Interviewer: The target is a type II toxin-antitoxin system PemK/MazF family toxin from bacteria: MQRGEIWWYEHPRAGRRPFLILTRNEALPVLIQVLAVPATRTIRGIPTEVALGRADGMPSSCCLTLDNLATIRSALCTTRITQLSPRRMQEVCAALVVATACSIA

The starting nanobody, numbered sequentially along its chain, is: QVQLQESGGGLVQPGGSLRLSCTASESIFDLDTMGWYRQISGKERELVARIGIWDDRIDYSDSVKGRFTITRDNTKNTVYLQMNSLKRGDTAVYYCNAETELRGRRRSIWGQGTQVTVSS

Designer: Every structure and binding outcome here comes from computation, not from experiment.

Interviewer: What do D30S, I53A and L102V together do to binding?

Designer: They are predicted to impair it. In the parent sequence, Asp30 in CDR1 hydrogen-bonds to the target's Arg17, Thr40 and Thr42, the backbone of Ile53 in CDR2 bonds to target Arg41, and Leu102 in CDR3 rests against target Arg17 and Pro38. All three side chains shrink, and the variant has no reliable placement, so no single change can be blamed.

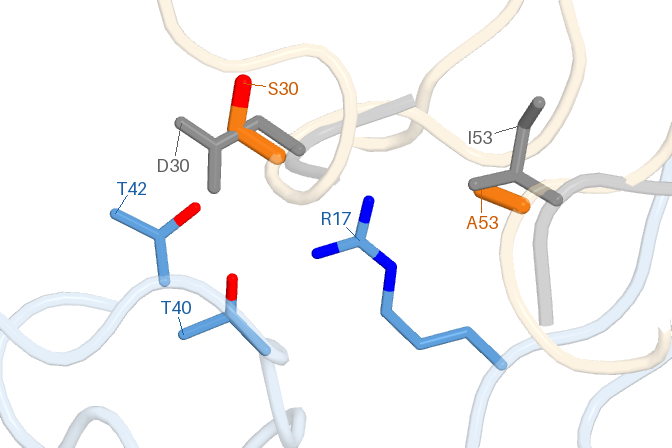
D30S and I53A near target Arg17, Thr40 and Thr42, with old side chains gray, new ones orange and target residues blue. Each close-up shows one of several predicted models, with close polar atoms joined by dashes; the text follows the consensus of the predictions, so the two can differ.

Interviewer: If we swap in W54Q and R103F, does the binder hold on differently?

Designer: Yes, its modelled hold is far weaker, and its position becomes uncertain. The binder's Trp54, in CDR2, nestles among target Trp8, Arg17, Pro18, Ala39, Thr40, Arg41 and Cys62, a space glutamine probably fills poorly. But phenylalanine also cannot make the hydrogen bond from binder Arg103 to target Asn68.

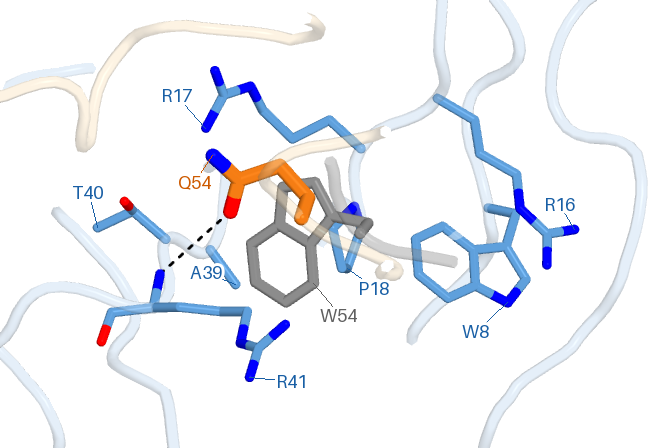
W54Q among target Trp8, Arg17, Pro18 and Arg41.

Interviewer: How would you classify D30Y with D32Y?

Designer: Strongly affinity-reducing, by prediction, with no dependable bound structure. The binder's Asp32 forms a salt bridge with target Arg17, while its Asp30 bonds to the nearby threonines. Two tyrosines remove negative charge and add bulk beside an arginine-rich surface, which plausibly explains the loss.

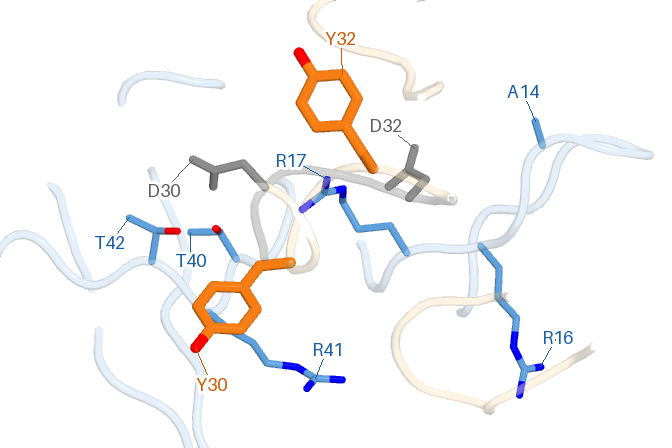
D30Y and D32Y laid onto the parent's pose, near target Arg17, Thr40 and Thr42.

Interviewer: What effect does L31R have?

Designer: It leaves predicted binding about unchanged. Whether leucine or arginine, this CDR1 residue only grazes target Arg17. Nearby, binder Asp30 gains a salt bridge to that arginine but loses its bond to target Thr42, so small shifts may cancel. The parent sequence stays.

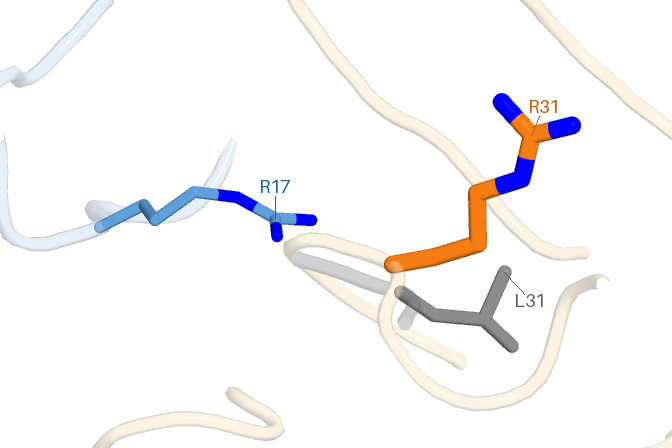
L31R beside target Arg17.

Interviewer: Does R106W alter the binder's grip?

Designer: Yes, it is predicted to hold on far better. Arg106 in CDR3 hydrogen-bonds to target His11 and touches Ala14. Tryptophan gives up that bond but spreads across target Tyr9, Glu10, His11 and Ala14, suggesting that this strand surface suits a broad ring. The binder's Glu101 also trades its bond to target His11 for a salt bridge with Arg17, and the binder's Gly104 gains a backbone bond to target Tyr9. R106W enters the parent sequence.

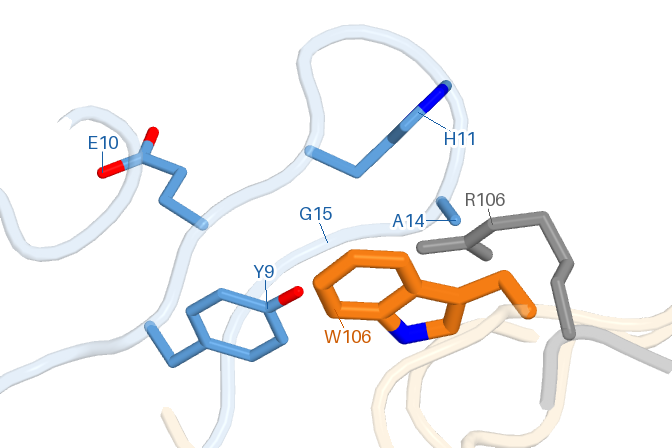
R106W against target Tyr9, Glu10, His11 and Ala14.

Interviewer: Is W54Y enhancing, reducing or neutral?

Designer: Sharply reducing for computed affinity. Tyrosine keeps most of tryptophan's neighbours but no longer reaches target Cys62. The backbone bonds from binder Ile53 to target Arg41 and from binder Gly104 to target Tyr9 also disappear. I infer that this site needs tryptophan's full double ring, which fits the earlier glutamine result too.

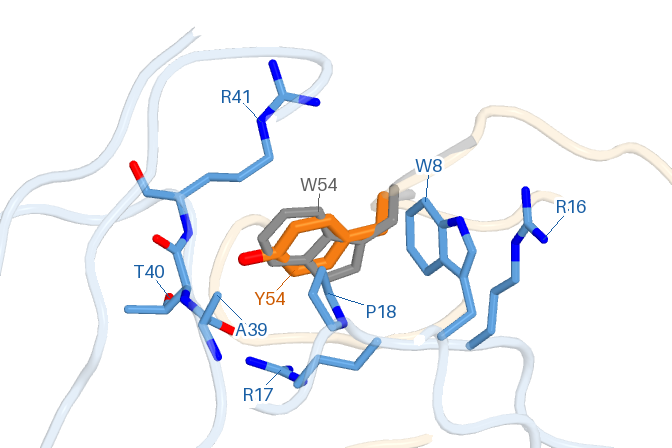
W54Y among target Trp8, Arg17, Pro18 and Arg41.

Interviewer: Explain what R50V does to binding.

Designer: Very little, in the model. Arg50 in CDR2 hydrogen-bonds to the backbone of target Arg13, whereas valine just leans on that residue. Binder Asp30 gains a salt bridge to target Arg17 as binder Glu101 loses one. The bond from position 50 seems dispensable, but the change is not kept.

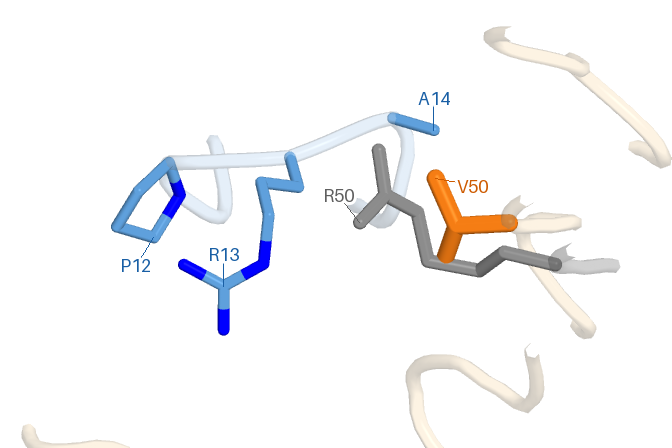
R50V near target Pro12, Arg13 and Ala14.

Interviewer: With E101M, R103P and S108Y in CDR3, is the hold any different?

Designer: Yes, it is expected to weaken. Methionine at 101 touches target Tyr9 and Phe19 but cannot keep glutamate's salt bridge to Arg17. Positions 103 and 108 are marginal contacts at most, before and after. Binder Leu102 gains contacts, yet Gly104 loses its bond to target Tyr9. Lost charge or a loop reshaped by proline could be responsible.

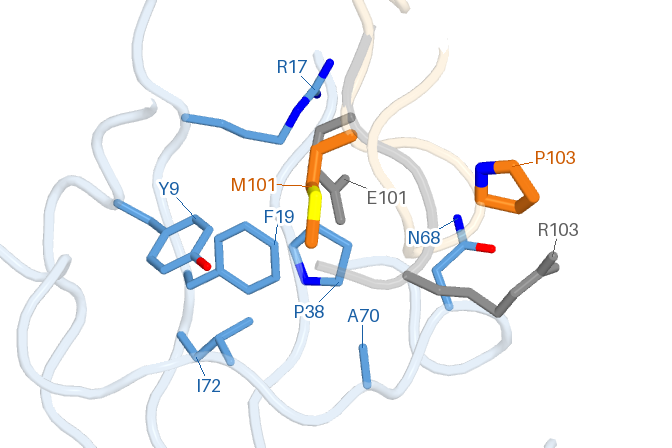
E101M and R103P near target Tyr9, Arg17, Phe19 and Asn68.

Interviewer: Where would you place T33R, E99Y and R103Y together?

Designer: As affinity-enhancing in the prediction. Thr33 in CDR1 and Glu99 in CDR3 each touch target Ala14. Arginine at 33 now runs along target Arg13, Ala14 and Gly15 and hydrogen-bonds to the backbone of Pro12 and Arg13, a natural job for a long hydrogen-bond donor. Tyr99 covers target Arg13 and Ala14, and Tyr103 settles against target Asn68, where the arginine had only been skimming Ala70 and Thr71. All three carry forward and share the credit.

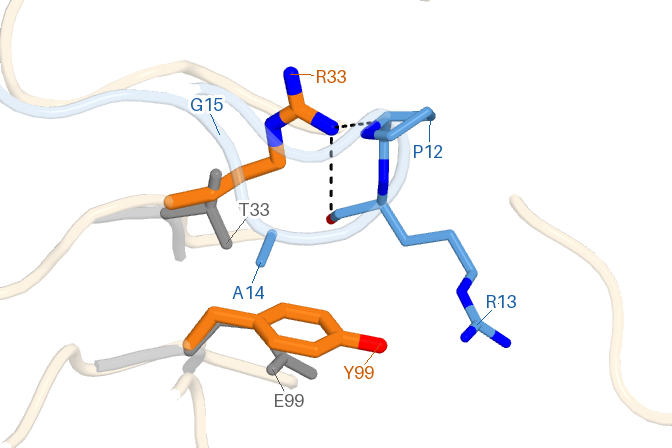
T33R and E99Y around target Pro12, Arg13, Ala14 and Gly15.

Interviewer: What happens to binding with F29L, D30E and I53G?

Designer: It is predicted to suffer badly, and the contacts do not explain why. Leucine at 29 still lies against target Arg41, glycine at 53 keeps the backbone bond to it, and glutamate at 30 even adds a salt bridge to target Arg17. Glycine might make CDR2 too flexible, but that is conjecture.

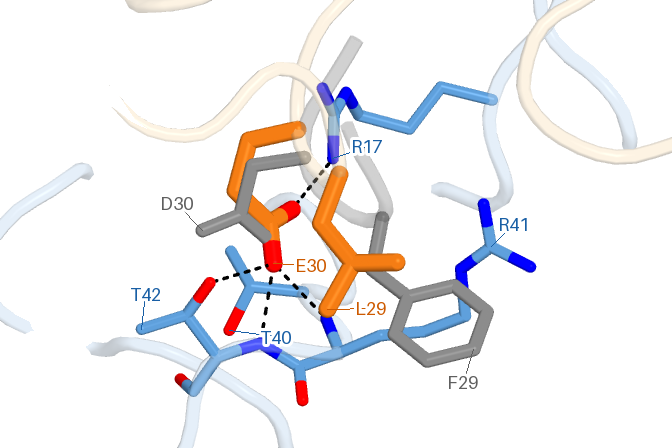
D30E and F29L near target Arg17, Thr40, Arg41 and Thr42.

Interviewer: If we swap in D30E and L102S, does the grip shift?

Designer: Yes, the modelled grip improves. Like aspartate, Glu30 bonds to target Thr42 and, through its own backbone, to Arg17, though it drops the bonds to the backbone of Arg41 and Thr42. Position 102 has no lasting contact with either side chain, so serine may simply suit solvent better. Binder Tyr103 also reaches target Ala70. The cause is unclear, but both changes join the parent sequence.

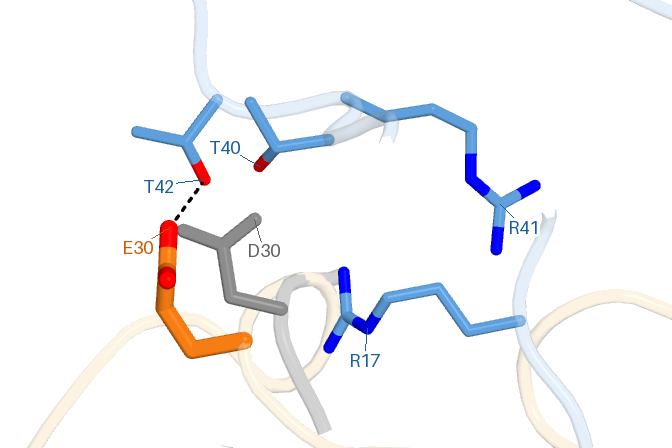
D30E near target Arg17, Thr40, Arg41 and Thr42.

Interviewer: Classify the variant with F29D, D32E and R50H.

Designer: Heavily affinity-reducing, as computed. Position 29 still meets target Arg41, position 32 keeps its salt bridge to target Arg17, and position 50 goes from faint contact to none that persists. However, binder Arg33 loses its bond to target Pro12 and its contact with Gly15. Keeping the charge pair is apparently not enough if CDR1 sits differently.

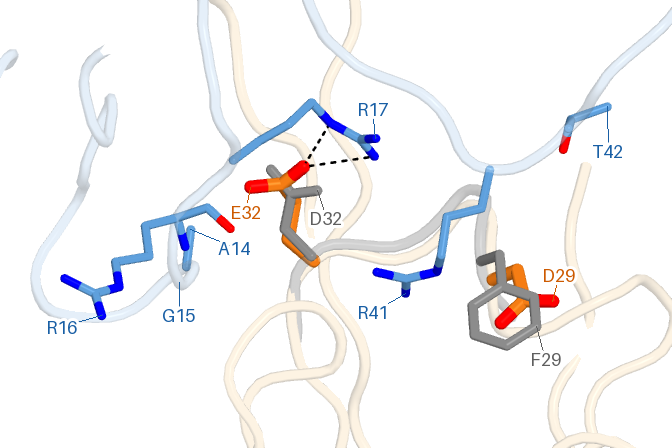
D32E and F29D near target Gly15, Arg17 and Arg41.

Interviewer: How do F29L, E30D and E101F affect binding?

Designer: They weaken it in the prediction. Leu29 keeps the contact with target Arg41, and Asp30 makes extra polar contacts. Phenylalanine at 101 lies against target Arg17 and Phe19, but without glutamate's salt bridge. Binder Tyr103 leaves target Asn68 and Ala70, and binder Gly104 loses target Tyr9. A disturbed CDR3 may contribute, although every variant replacing Phe29 has also fared worse.

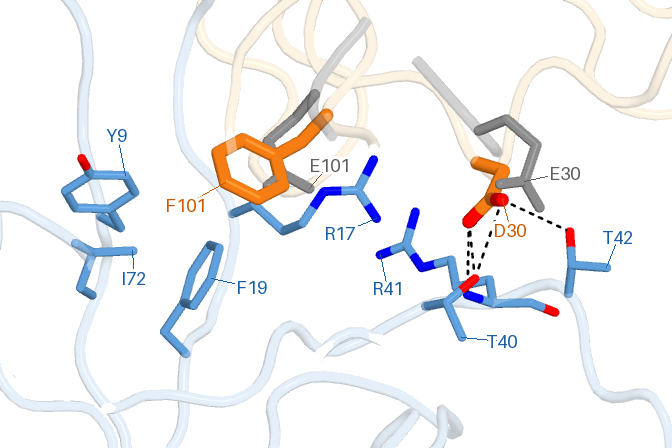
E30D and E101F near target Arg17, Phe19 and Thr42.

Interviewer: Would the binder hold differently with G104H and W106D?

Designer: Yes, it is expected to lose much of its hold, and no trustworthy pose emerges. The binder's Gly104 bonds through its backbone to target Tyr9, where histidine may not fit. Aspartate at 106 replaces the broad ring with a small negative group near target Glu10. Either could be damaging.

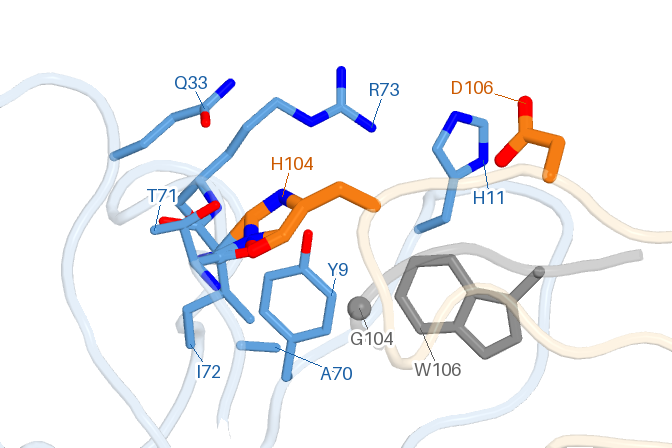
W106D and G104H near target Tyr9, His11 and Thr71.

Interviewer: Which class does L31Y fall into?

Designer: Predicted affinity-reducing, by a wide margin. Tyrosine, like leucine, only brushes target Arg17. Yet binder Asp32 no longer lies snugly against that arginine, and binder Arg33 loses target Pro12 and Gly15. Since arginine is tolerated at 31, I suspect the rigid ring, more than size alone, rearranges CDR1.

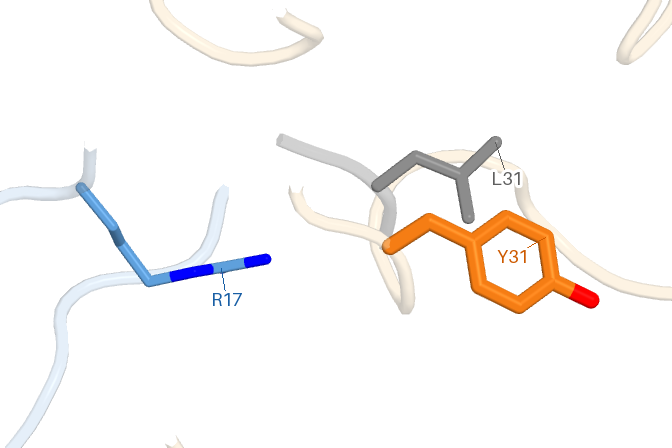
L31Y beside target Arg17.

Interviewer: What do E30T, R57K and W106N do to binding?

Designer: They severely impair modelled binding, leaving the arrangement unresolved. In the parent sequence, Glu30 bonds to target Thr42, Arg57 in CDR2 forms a salt bridge with target Glu10, and Trp106 covers target Tyr9 through His11. Lysine keeps the charge, so losing the ring is a likelier cause, though it is not isolated.

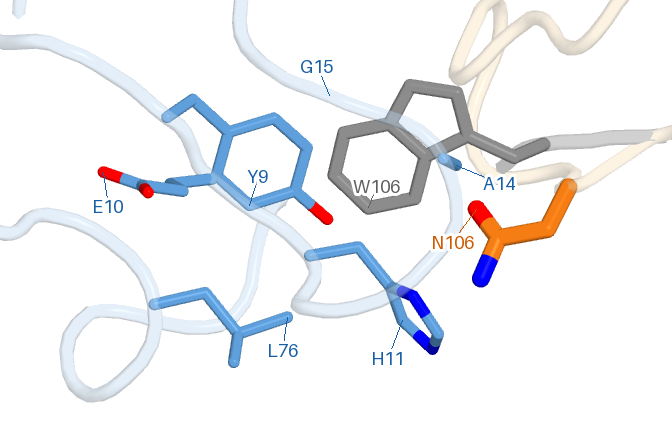
W106N laid onto the parent's pose, near target Tyr9, Glu10, His11 and Ala14.

Interviewer: And does R33S make a difference to the hold?

Designer: Yes, the computed hold weakens. Serine bonds to the backbone of target Ala14 but gives up arginine's bonds to Pro12 and Arg13 and its close fit along that stretch. Binder Glu101 also loses its salt bridge, and Gly104 its bond to target Tyr9. This lone change supports a real contribution from Arg33, probably through its reach.

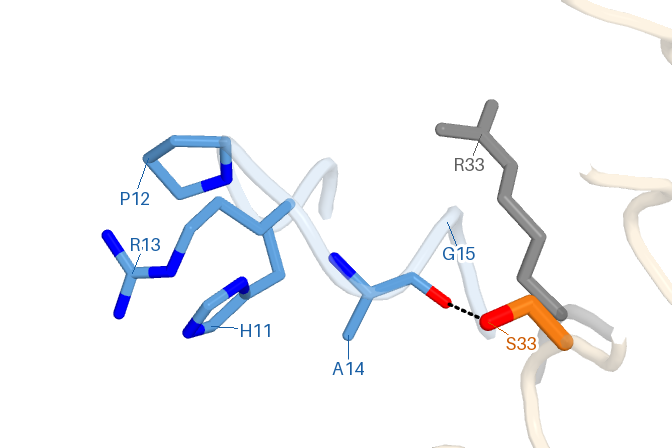
R33S near target Pro12, Arg13, Ala14 and Gly15.

Interviewer: Which design comes out best overall?

Designer: The one carrying D30E, T33R, E99Y, L102S, R103Y and R106W. It is predicted to bind far better than the start, with a confidently modelled interface: QVQLQESGGGLVQPGGSLRLSCTASESIFELDRMGWYRQISGKERELVARIGIWDDRIDYSDSVKGRFTITRDNTKNTVYLQMNSLKRGDTAVYYCNAYTESYGRWRSIWGQGTQVTVSS

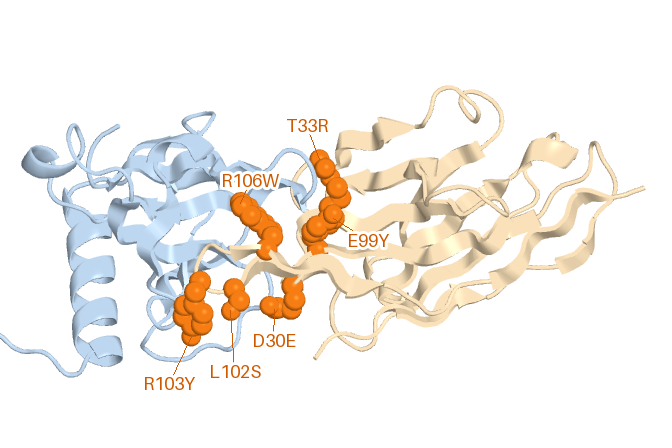
The whole final complex, with the target pale blue, the binder pale orange and side chains that differ from the start as orange spheres.

Interviewer: So what does this target want from a binder?

Designer: The predictions favor two tryptophans: one at binder position 54, between target Trp8, Pro18, Arg41 and Cys62, and one at 106, over target Tyr9 through His11 and Ala14. They also favor arginine at 33, reaching the backbone of target Pro12 and Arg13. Those three have support from single changes.

Less directly, they favor binder Asp32 and Glu101 pairing with target Arg17, an acidic residue at 30 beside target Thr42, tyrosines at 99 and 103, and keeping Phe29, Ile53 and Gly104. Binder Asp55 and Arg57 pair with target Arg16 and Glu10, though neither is tested alone.

The predictions argue against shrinking either tryptophan, shortening Arg33 or putting tyrosines at 30 through 32. Even a residue that hardly meets the target can cost predicted binding, and extra contacts alone do not guarantee a gain.